# Antibody swaps against a molybdopterin synthase subunit

The target is the molybdopterin synthase sulfur carrier subunit from Halobacteriales.

Target sequence: MGTALLGGDMRVELRCYGAVRRSVGESSVALELADGATVGDALAALADRADGDLPTGSVVMRERRHLDRGTELADGDVISVTDSPMPEG

Starting antibody Fv, numbered sequentially along each chain: VH: EVQLVESGGGLVQPGGSLRLSCAASGFTSSGGSMHWVRQAPGKGLEWVASIIASVDVISYADSVKGRFTISADTSKNTAYLQMNSLRAEDTAVYYCARRRRRRIGGVRIRLEYWGQGTLVTVSS VL: DIQMTQSPSSLSASVGDRVTITCRASQSISSHLAWYQQKPGKAPKLLIYSASNLASGVPSRFSGSRSGTDFTLTISSLQPEDFATYYCQQDLPTRYTFGQGTKVEIK

Folding the sequences together gives this model.
């Protein structure tokens, strides 16, 4: 019998806007990521779901704050991806 | 016709450098992710590095981090692998590969393309 | 990184045999697993993606399945052109690891 694995994958929801939504073909995407995954990992996973290139200059936001590629995500995070800077609130 | 062509392989001494190129033709865009995968003689496949240029996402295998740099020139549809501080264990055939998804008839499929590989030999 | 343990390392089989190759992930990867075929002197070719989906143009005698972290590639009736080495790969972004490979030889 196999040994139970330590750790697990995490799930995040990406809400897609603008040209990102058109490239992906969905307004929201649920992703499965490795433990410790970053915004960069999420964008790579989103790119794998797209029919073409994700738009250049795509930005990632959580609660109206820009997240950089190195930001670590948590299980259950909901983040937004768009090709346009969002206005500061 | 879709093609990926690697170039830049050769013989180099330990500690030396080489730059590999992966030229893509027959693609209408830079595509999704671009990958370098290597295979040492008589051994299995090892992922080396990946880039998704449109969103500036780059990753490296631990065995090459700090020594290799992946980059892309989207205007030339070309990816590069700059290899510095080469070691004997870097000896391998280096493949480039491109992964992308397409929606055809409402069905999302994965297309994957590979070059023929370029040989890098690191030897005293 | 996620380790992919593939077995067996090699096997010999006759045309028409059912062949099974297994791959175990060191942690959960959900269904983010691909299978590749590589013939001597050639680049790898994608067979199965997302654990169980056949890539375009792949014969239906190939199938993939998942049970937890155990993944299986099956060739239901081995053909002479199936002589090759087979690799599993976990493909959770962005650190993609391969199994060690399984060489299939035709008797």
């Amino acid at each position: 019998m196999g040994t139970a694995l330590l750790g697990g994958d995490m799930r995040v929801e990406l809400r897609c806007y603008g040209a990102v939504r058109r490239s992906v073909g969905e307004s929201s995407v649920a992703l499965e990521l490795a433990d410790g995954a970053t915004v960069g990992d999420a964008l790579a996973a989103l790119a794998d779901r797209a029919d073409g290139d994700l738009p250049t200059g795509s930005v990632v936001m959580r609660e109206r704050r820009h997240l950089d590629r190195g930001t670590e995500l948590a299980d259950g995070d909901v983040i937004s991806v768009t090709d346009s800077p969002m206005p500061e609130g | 016709e879709v093609q990926l062509v690697e170039s830049g392989g050769g013989l180099v001494q330990p500690g030396g450098s080489l730059r590999l190129s992966c030229a893509a033709s027959g693609f209408t865009s830079s595509g999704g992710s671009m990958h370098w995968v290597r295979q040492a003689p008589g051994k299995g496949l090892e992922w080396v590095a990946s880039i998704i240029a449109s969103v500036d996402v780059i990753s490296y295998a631990d065995s090459v981090k700090g020594r290799f740099t992946i980059s892309a020139d989207t205007s030339k549809n070309t990816a590069y692998l700059q290899m510095n501080s080469l070691r004997a264990e870097d000896t391998a055939v280096y493949y480039c590969a491109r992964r992308r998804r397409r929606r055809i008839g409402g069905v999302r499929i994965r297309l994957e393309y590979w070059g023929q590989g370029t040989l890098v030999t690191v030897s005293s | 990184d996620i380790q992919m343990t593939q077995s067996p390392s090699s096997l010999s089989a006759s045309v028409g045999d059912r062949v099974t190759i297994t791959c175990r992930a060191s942690q959960s990867i959900s269904s983010h697993l691909a299978w590749y075929q590589q013939k001597p002197g050639k680049a790898p070719k994608l067979l199965i993606y997302s654990a169980s989906n056949l890539a375009s143009g792949v014969p239906s005698r190939f199938s993939g399945s998942r049970s937890g972290t155990d993944f299986t590639l099956t060739i239901s009736s081995l053909q002479p052109e199936d002589f090759a080495t087979y690799y599993c790969q976990q493909d959770l972004p962005t650190r993609y690891t391969f199994g060690q490979g399984t060489k299939v030889e035709i008797k």

All structures here are computed, as is every verdict on whether binding rises, falls or holds; nothing is measured.

## The first and third loops of each chain

What is the effect on binding of swapping heavy glycine 31 to lysine and light leucine 92 to phenylalanine?

Result: Predicted binding suffers badly. Heavy Gly31 hydrogen-bonds to target Asp53 through its backbone, whereas lysine only rests against it. At light 92, contact moves from target Ala34 to Leu33. Heavy Ser30 and Ser54 also lose hydrogen bonds, so the extra bulk may disturb the wider fit. The starting design stays.

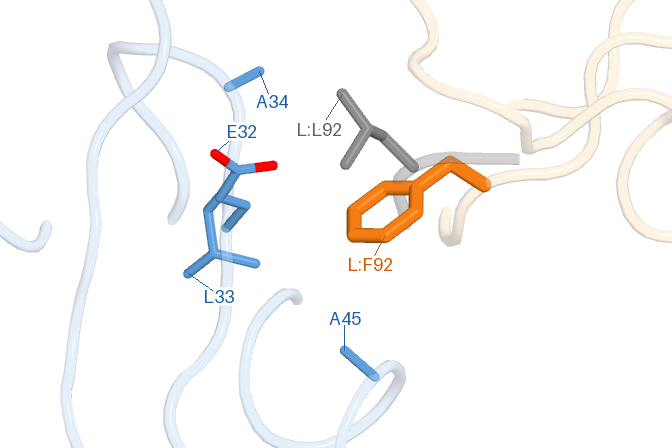
Light leucine 92 to phenylalanine, with the old side chain gray, the new one orange, and target Glu32, Leu33, Ala34 and Ala45 blue. These views use one predicted model apiece and draw its polar contacts as dashes; some don't hold up in repeat predictions, and the text doesn't count them.

Should we worry about heavy arginine 101 to lysine with light glutamine 27 to tyrosine?

Result: Yes, binding is predicted to worsen. The lysine forms a salt bridge with target Asp48 but gives up arginine's hydrogen bond to that residue's backbone and its packing on Arg49. The tyrosine lies against target Gly8 and Ala34 instead of Leu5. Either swap could be responsible, and neither is kept.

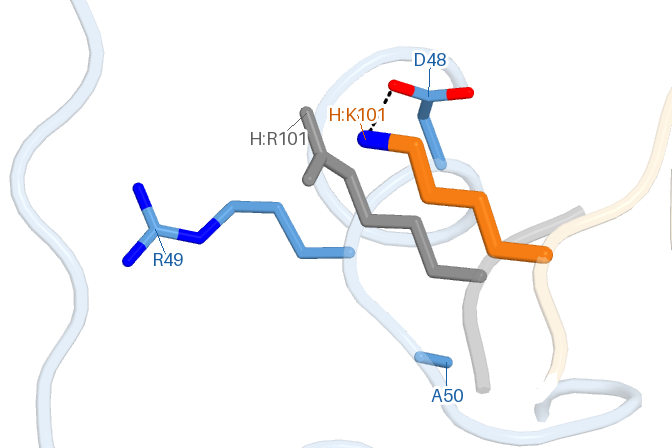
Heavy arginine 101 to lysine, near target Asp48, Arg49 and Ala50.

## Around target Glu32 and Arg69

Should heavy aspartate 56 to glutamate and light serine 30 to histidine go into affinity maturation?

Result: Yes, they are predicted to boost binding. Heavy Asp56 hardly reaches target Arg69, while glutamate, one carbon longer, makes a salt bridge. Light Ser30 hydrogen-bonds to target Glu32; histidine instead packs against Asp9, Arg11 and Glu32 and bonds to the backbone of Met10 and Leu33. Greater reach plausibly helps at both sites. This mutant becomes the best design so far.

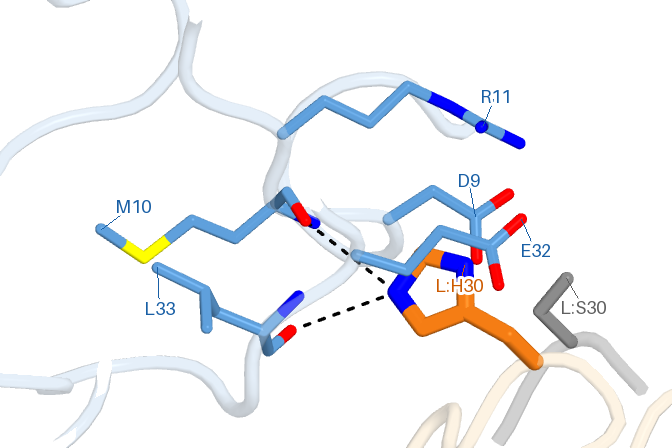
Light serine 30 to histidine, among target Asp9, Met10, Arg11, Glu32 and Leu33.

Would a mutant with heavy arginine 99 to leucine, light histidine 30 to leucine and light proline 93 to threonine keep, gain or lose binding?

Result: It is expected to lose a great deal, and no reliable complex emerges. Beforehand, heavy Arg99 only grazes target Asp48, light His30 bonds to the target backbone, and light Pro93 sits on target Ala44 and Ala45. Leucine's side chain cannot replace histidine's hydrogen bonds, but the cause is unresolved. All three swaps are dropped.

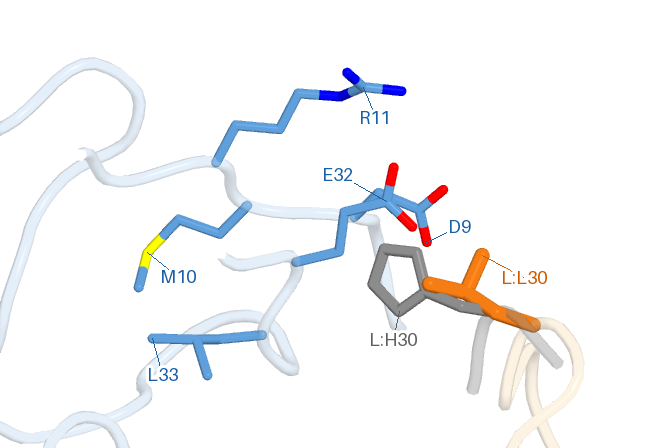
Light histidine 30 to leucine, beside target Asp9, Met10, Arg11, Glu32 and Leu33.

Does heavy glycine 31 to asparagine, with light leucine 92 to phenylalanine, damage binding?

Result: It does, severely, in the prediction. Heavy 31 again loses its backbone bond to target Asp53. The phenylalanine touches target Leu33 and Ala34 just as leucine does, but nearby light Ser28 and His30 lose bonds to the target backbone. Both mutants that replace this glycine also carry the phenylalanine, so the blame cannot be divided. Neither swap stays.

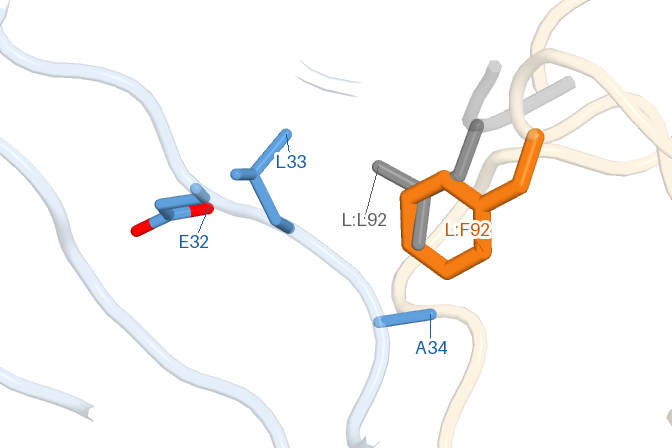
Light leucine 92 to phenylalanine, next to target Glu32, Leu33 and Ala34.

## The CDR-H2 patch and the light-chain contacts

Is it bad news to swap heavy serine 54 to asparagine, heavy valine 55 to isoleucine and light proline 93 to leucine?

Result: No, the prediction is good news. Asparagine hydrogen-bonds to the backbone of target Leu54, which the serine by now only brushes. Isoleucine retains valine's packing on target Leu43 and Leu54 and its backbone bond to Arg69. Light 93 leaves target Ala44 and Ala45 for Ala34, Ala37 and Asp41. The pose shifts, and light His30 gains a hydrogen bond to target Glu32. No single swap can claim the gain, and all three enter the best design so far.

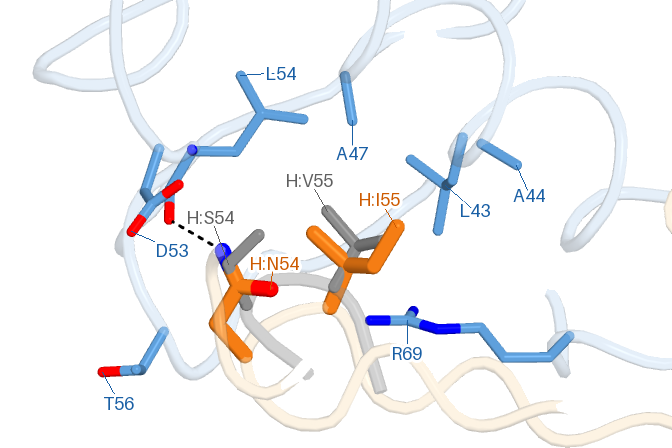
Heavy valine 55 to isoleucine and serine 54 to asparagine, with target Leu43, Asp53, Leu54 and Arg69.

How does heavy isoleucine 55 to tyrosine affect binding?

Result: Predicted binding drops sharply, with no dependable pose. Valine and isoleucine both settle against target Leu43 and Leu54, so this hydrophobic spot probably suits a compact branched side chain better than a long aromatic one with a polar tip. Isoleucine stays.

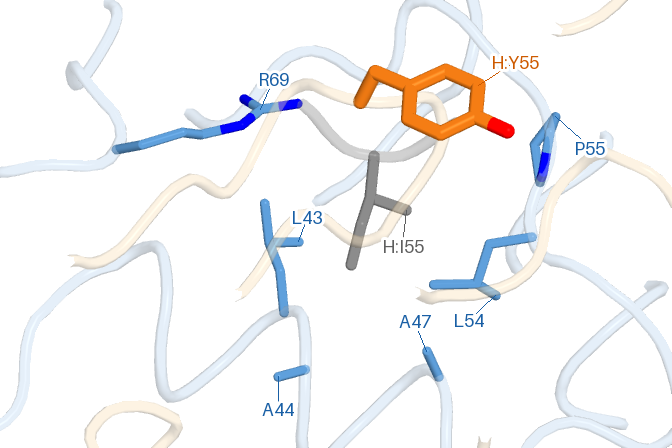
Heavy isoleucine 55 to tyrosine, laid onto the earlier design's pose near target Leu43, Leu54 and Arg69.

Might light histidine 30 to leucine, on its own, wreck binding?

Result: Yes, binding is predicted to be far weaker. Histidine both packs on target Glu32 and hydrogen-bonds to it, while leucine scarcely makes contact. Light Leu92 also slips off target Leu33, and heavy Ser29 loses a bond to target Asp53. The likely reason is that a nonpolar side chain offers the glutamate no bonding partner. Histidine stays.

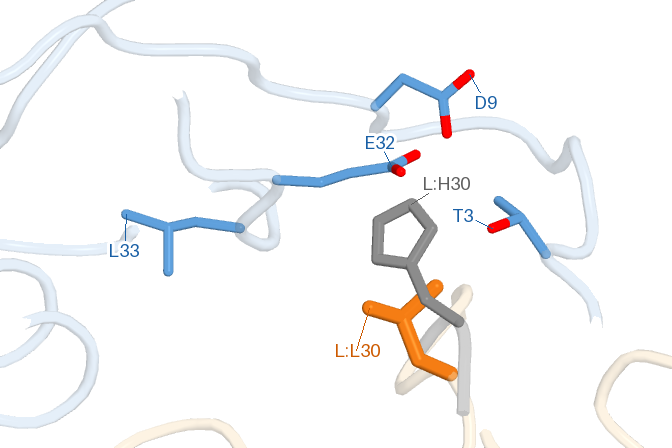
Light histidine 30 to leucine, near target Asp9, Glu32 and Leu33.

## CDR-H3 and light 28

Does heavy valine 107 to glycine belong in affinity maturation?

Result: Yes, it is expected to strengthen binding. Neither residue holds a steady contact with the target, but the neighbours rearrange around target Asp48. Heavy Arg101 gains packing and a salt bridge there, heavy Arg108 trades packing for a bond to its backbone, and heavy Arg110 loses its salt bridge. Glycine's flexibility may let the loop settle better. This mutant is now the best design so far.

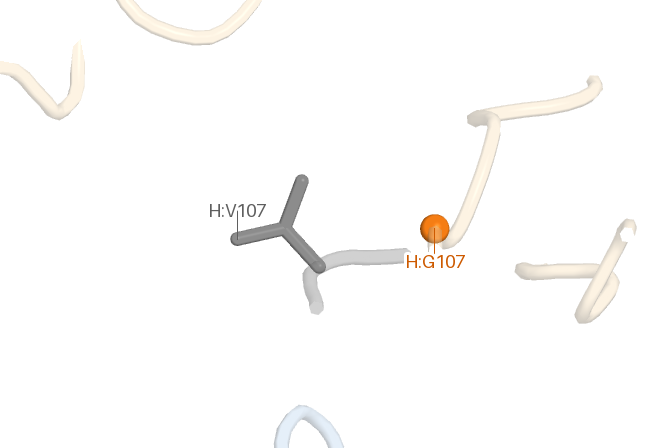
Heavy valine 107 to glycine, with the old binder laid onto the new pose and no target residue close enough to draw.

Is binding kept, gained or lost with heavy arginine 108 to lysine, heavy leucine 111 to glutamate and light serine 28 to alanine?

Result: It is predicted to be kept at about the same level. Lysine preserves arginine's bond to the backbone of target Ala50 but not to that of Asp48, and heavy Arg101 loses its salt bridge. Heavy 111 has no lasting target contact either way, and light 28 stays at the fringe. The lost bonds carry no evident cost, but the mutant is not adopted.

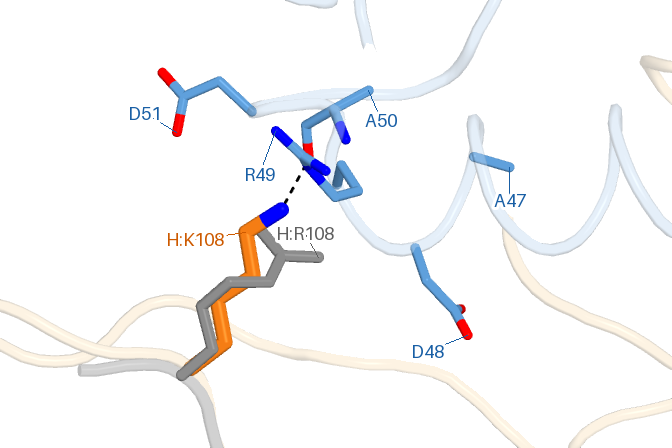
Heavy arginine 108 to lysine, beside target Asp48, Arg49, Ala50 and Asp51.

## CDR-H2 and outlying positions

Is binding harmed by heavy glutamate 56 to isoleucine with heavy valine 57 to leucine?

Result: It is, and the modelled loss is large. The salt bridge to target Arg69 gives way to packing on target Gly57. At heavy 57, leucine keeps target Gly40 but exchanges Leu43 for Arg69. Losing both the charge pair and a hydrophobic contact could explain the drop. Both swaps are discarded.

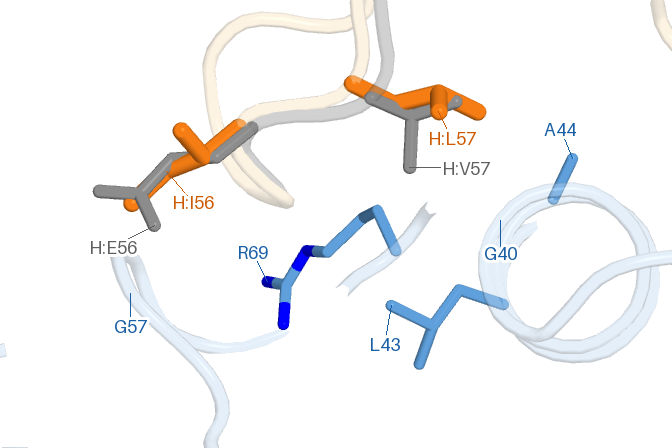
Heavy glutamate 56 to isoleucine and valine 57 to leucine, with target Gly40, Leu43, Gly57 and Arg69.

Is light serine 28 to alanine, taken alone, bad news?

Result: The prediction is neither good nor bad. Serine skims target Gly7, Gly8 and Ala34, and alanine skims Asp9 and Ala34, so the hydroxyl seems to add little in this pose. Serine remains.

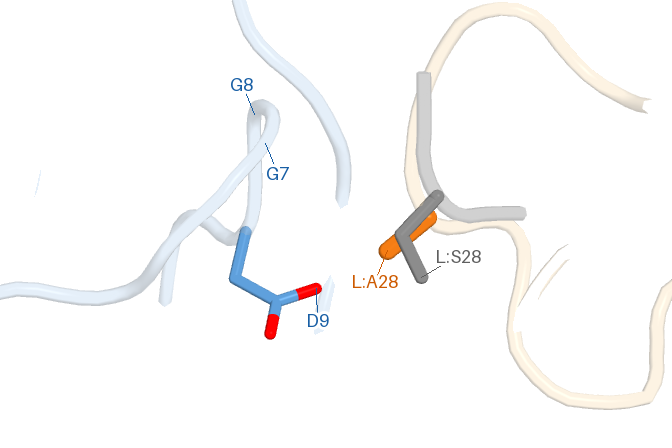
Light serine 28 to alanine, near target Gly7, Gly8 and Asp9.

What follows from heavy asparagine 54 to serine, light histidine 30 to threonine and light leucine 93 to threonine?

Result: Computed binding suffers greatly, and the complex cannot be placed with confidence. The replaced residues bond to target Leu54 and Glu32 and pack on Ala34, Ala37 and Asp41. Shortening all three may remove too much support at once, though their shares are unknown. None is carried forward.

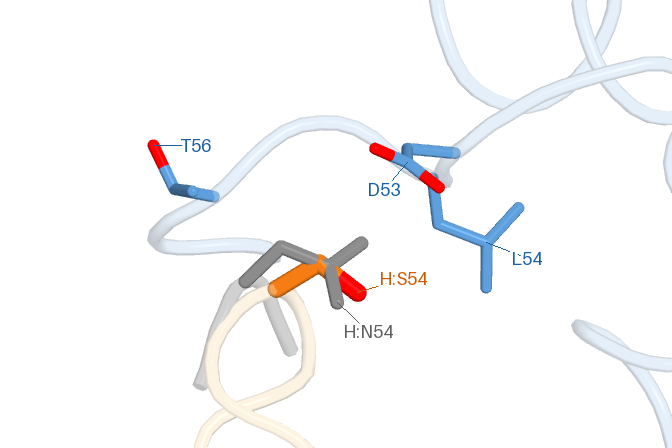
Heavy asparagine 54 to serine, beside target Asp53, Leu54 and Thr56.

Is there cause for concern over heavy isoleucine 55 to valine with light histidine 30 to leucine?

Result: Yes, binding is predicted to be much worse. Valine keeps isoleucine's contacts. The leucine packs on target Gly7, Gly8 and Glu32 without a hydrogen bond, and light Gln27, Leu92 and Leu93 all lose contacts. Since that swap is damaging alone, it is the likelier cause. The best design so far stands.

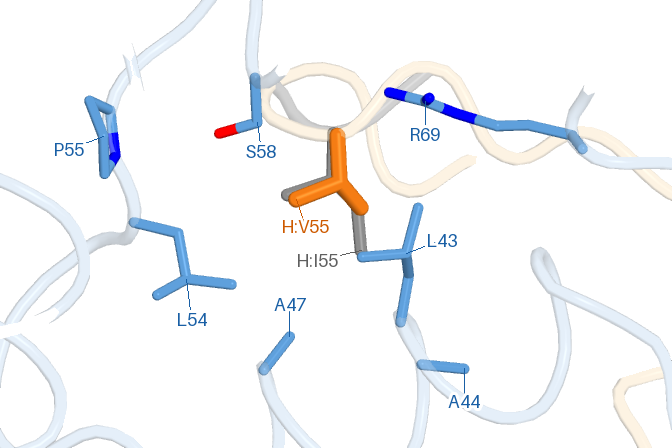
Heavy isoleucine 55 to valine, with target Leu43, Leu54 and Arg69.

Should heavy leucine 111 to glutamate be taken into affinity maturation by itself?

Result: It is optional, as predicted binding is about unchanged. Neither side chain steadily touches the target, which probably explains why the new charge is tolerated. Leucine is retained.

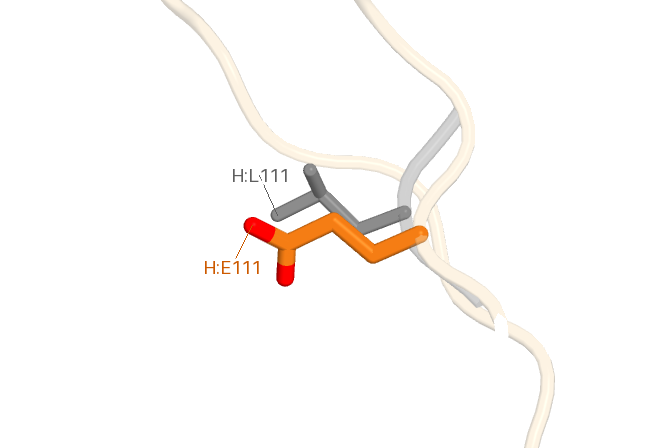
Heavy leucine 111 to glutamate, with no target residue near enough to draw.

## What the target wants

The overall best design carries heavy Asn54, Ile55, Glu56 and Gly107 with light His30 and Leu93. It is predicted to bind far better than the start, through a confidently modelled interface.

Final sequence: VH: EVQLVESGGGLVQPGGSLRLSCAASGFTSSGGSMHWVRQAPGKGLEWVASIIANIEVISYADSVKGRFTISADTSKNTAYLQMNSLRAEDTAVYYCARRRRRRIGGGRIRLEYWGQGTLVTVSS VL: DIQMTQSPSSLSASVGDRVTITCRASQSIHSHLAWYQQKPGKAPKLLIYSASNLASGVPSRFSGSRSGTDFTLTISSLQPEDFATYYCQQDLLTRYTFGQGTKVEIK

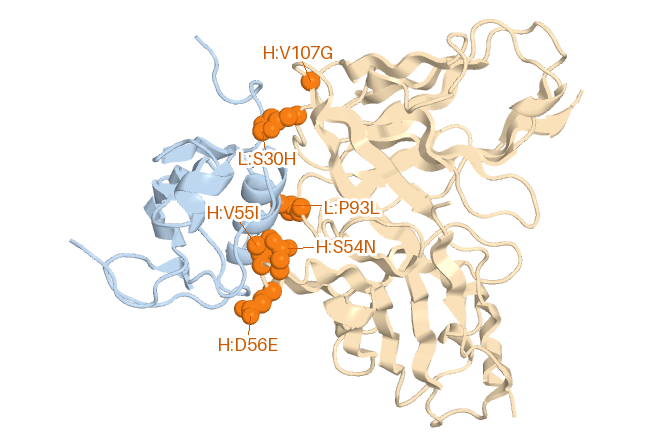
The final complex, with the target pale blue, the binder pale orange and side chains that differ from the start as orange spheres.

The predictions favor compact hydrophobic residues at heavy 52, 55 and 57, covering target Gly40, Leu43, Ala44 and Leu54. Beside them, heavy Asn54 bonds to the target backbone and heavy Glu56 reaches target Arg69. Arginines at heavy 101, 103 and 108 serve the acidic stretch from target Asp48 to Asp51, apparently helped by glycine at heavy 107.

On the light chain, the predictions favor histidine at 30 for target Glu32, leucines at 92 and 93 along target Leu33, Ala34 and Ala37, and Gln27 and Thr94 bonding to target Asp35 and Asp41, respectively. Light 28 and heavy 111 tolerate the swaps tried.

The clearest things to avoid are tyrosine at heavy 55 and leucine at light 30. Enlarging heavy 31 and light 92, or replacing the heavy 56 and 57 pair with isoleucine and leucine, is also disfavored, though that evidence comes only from combined swaps.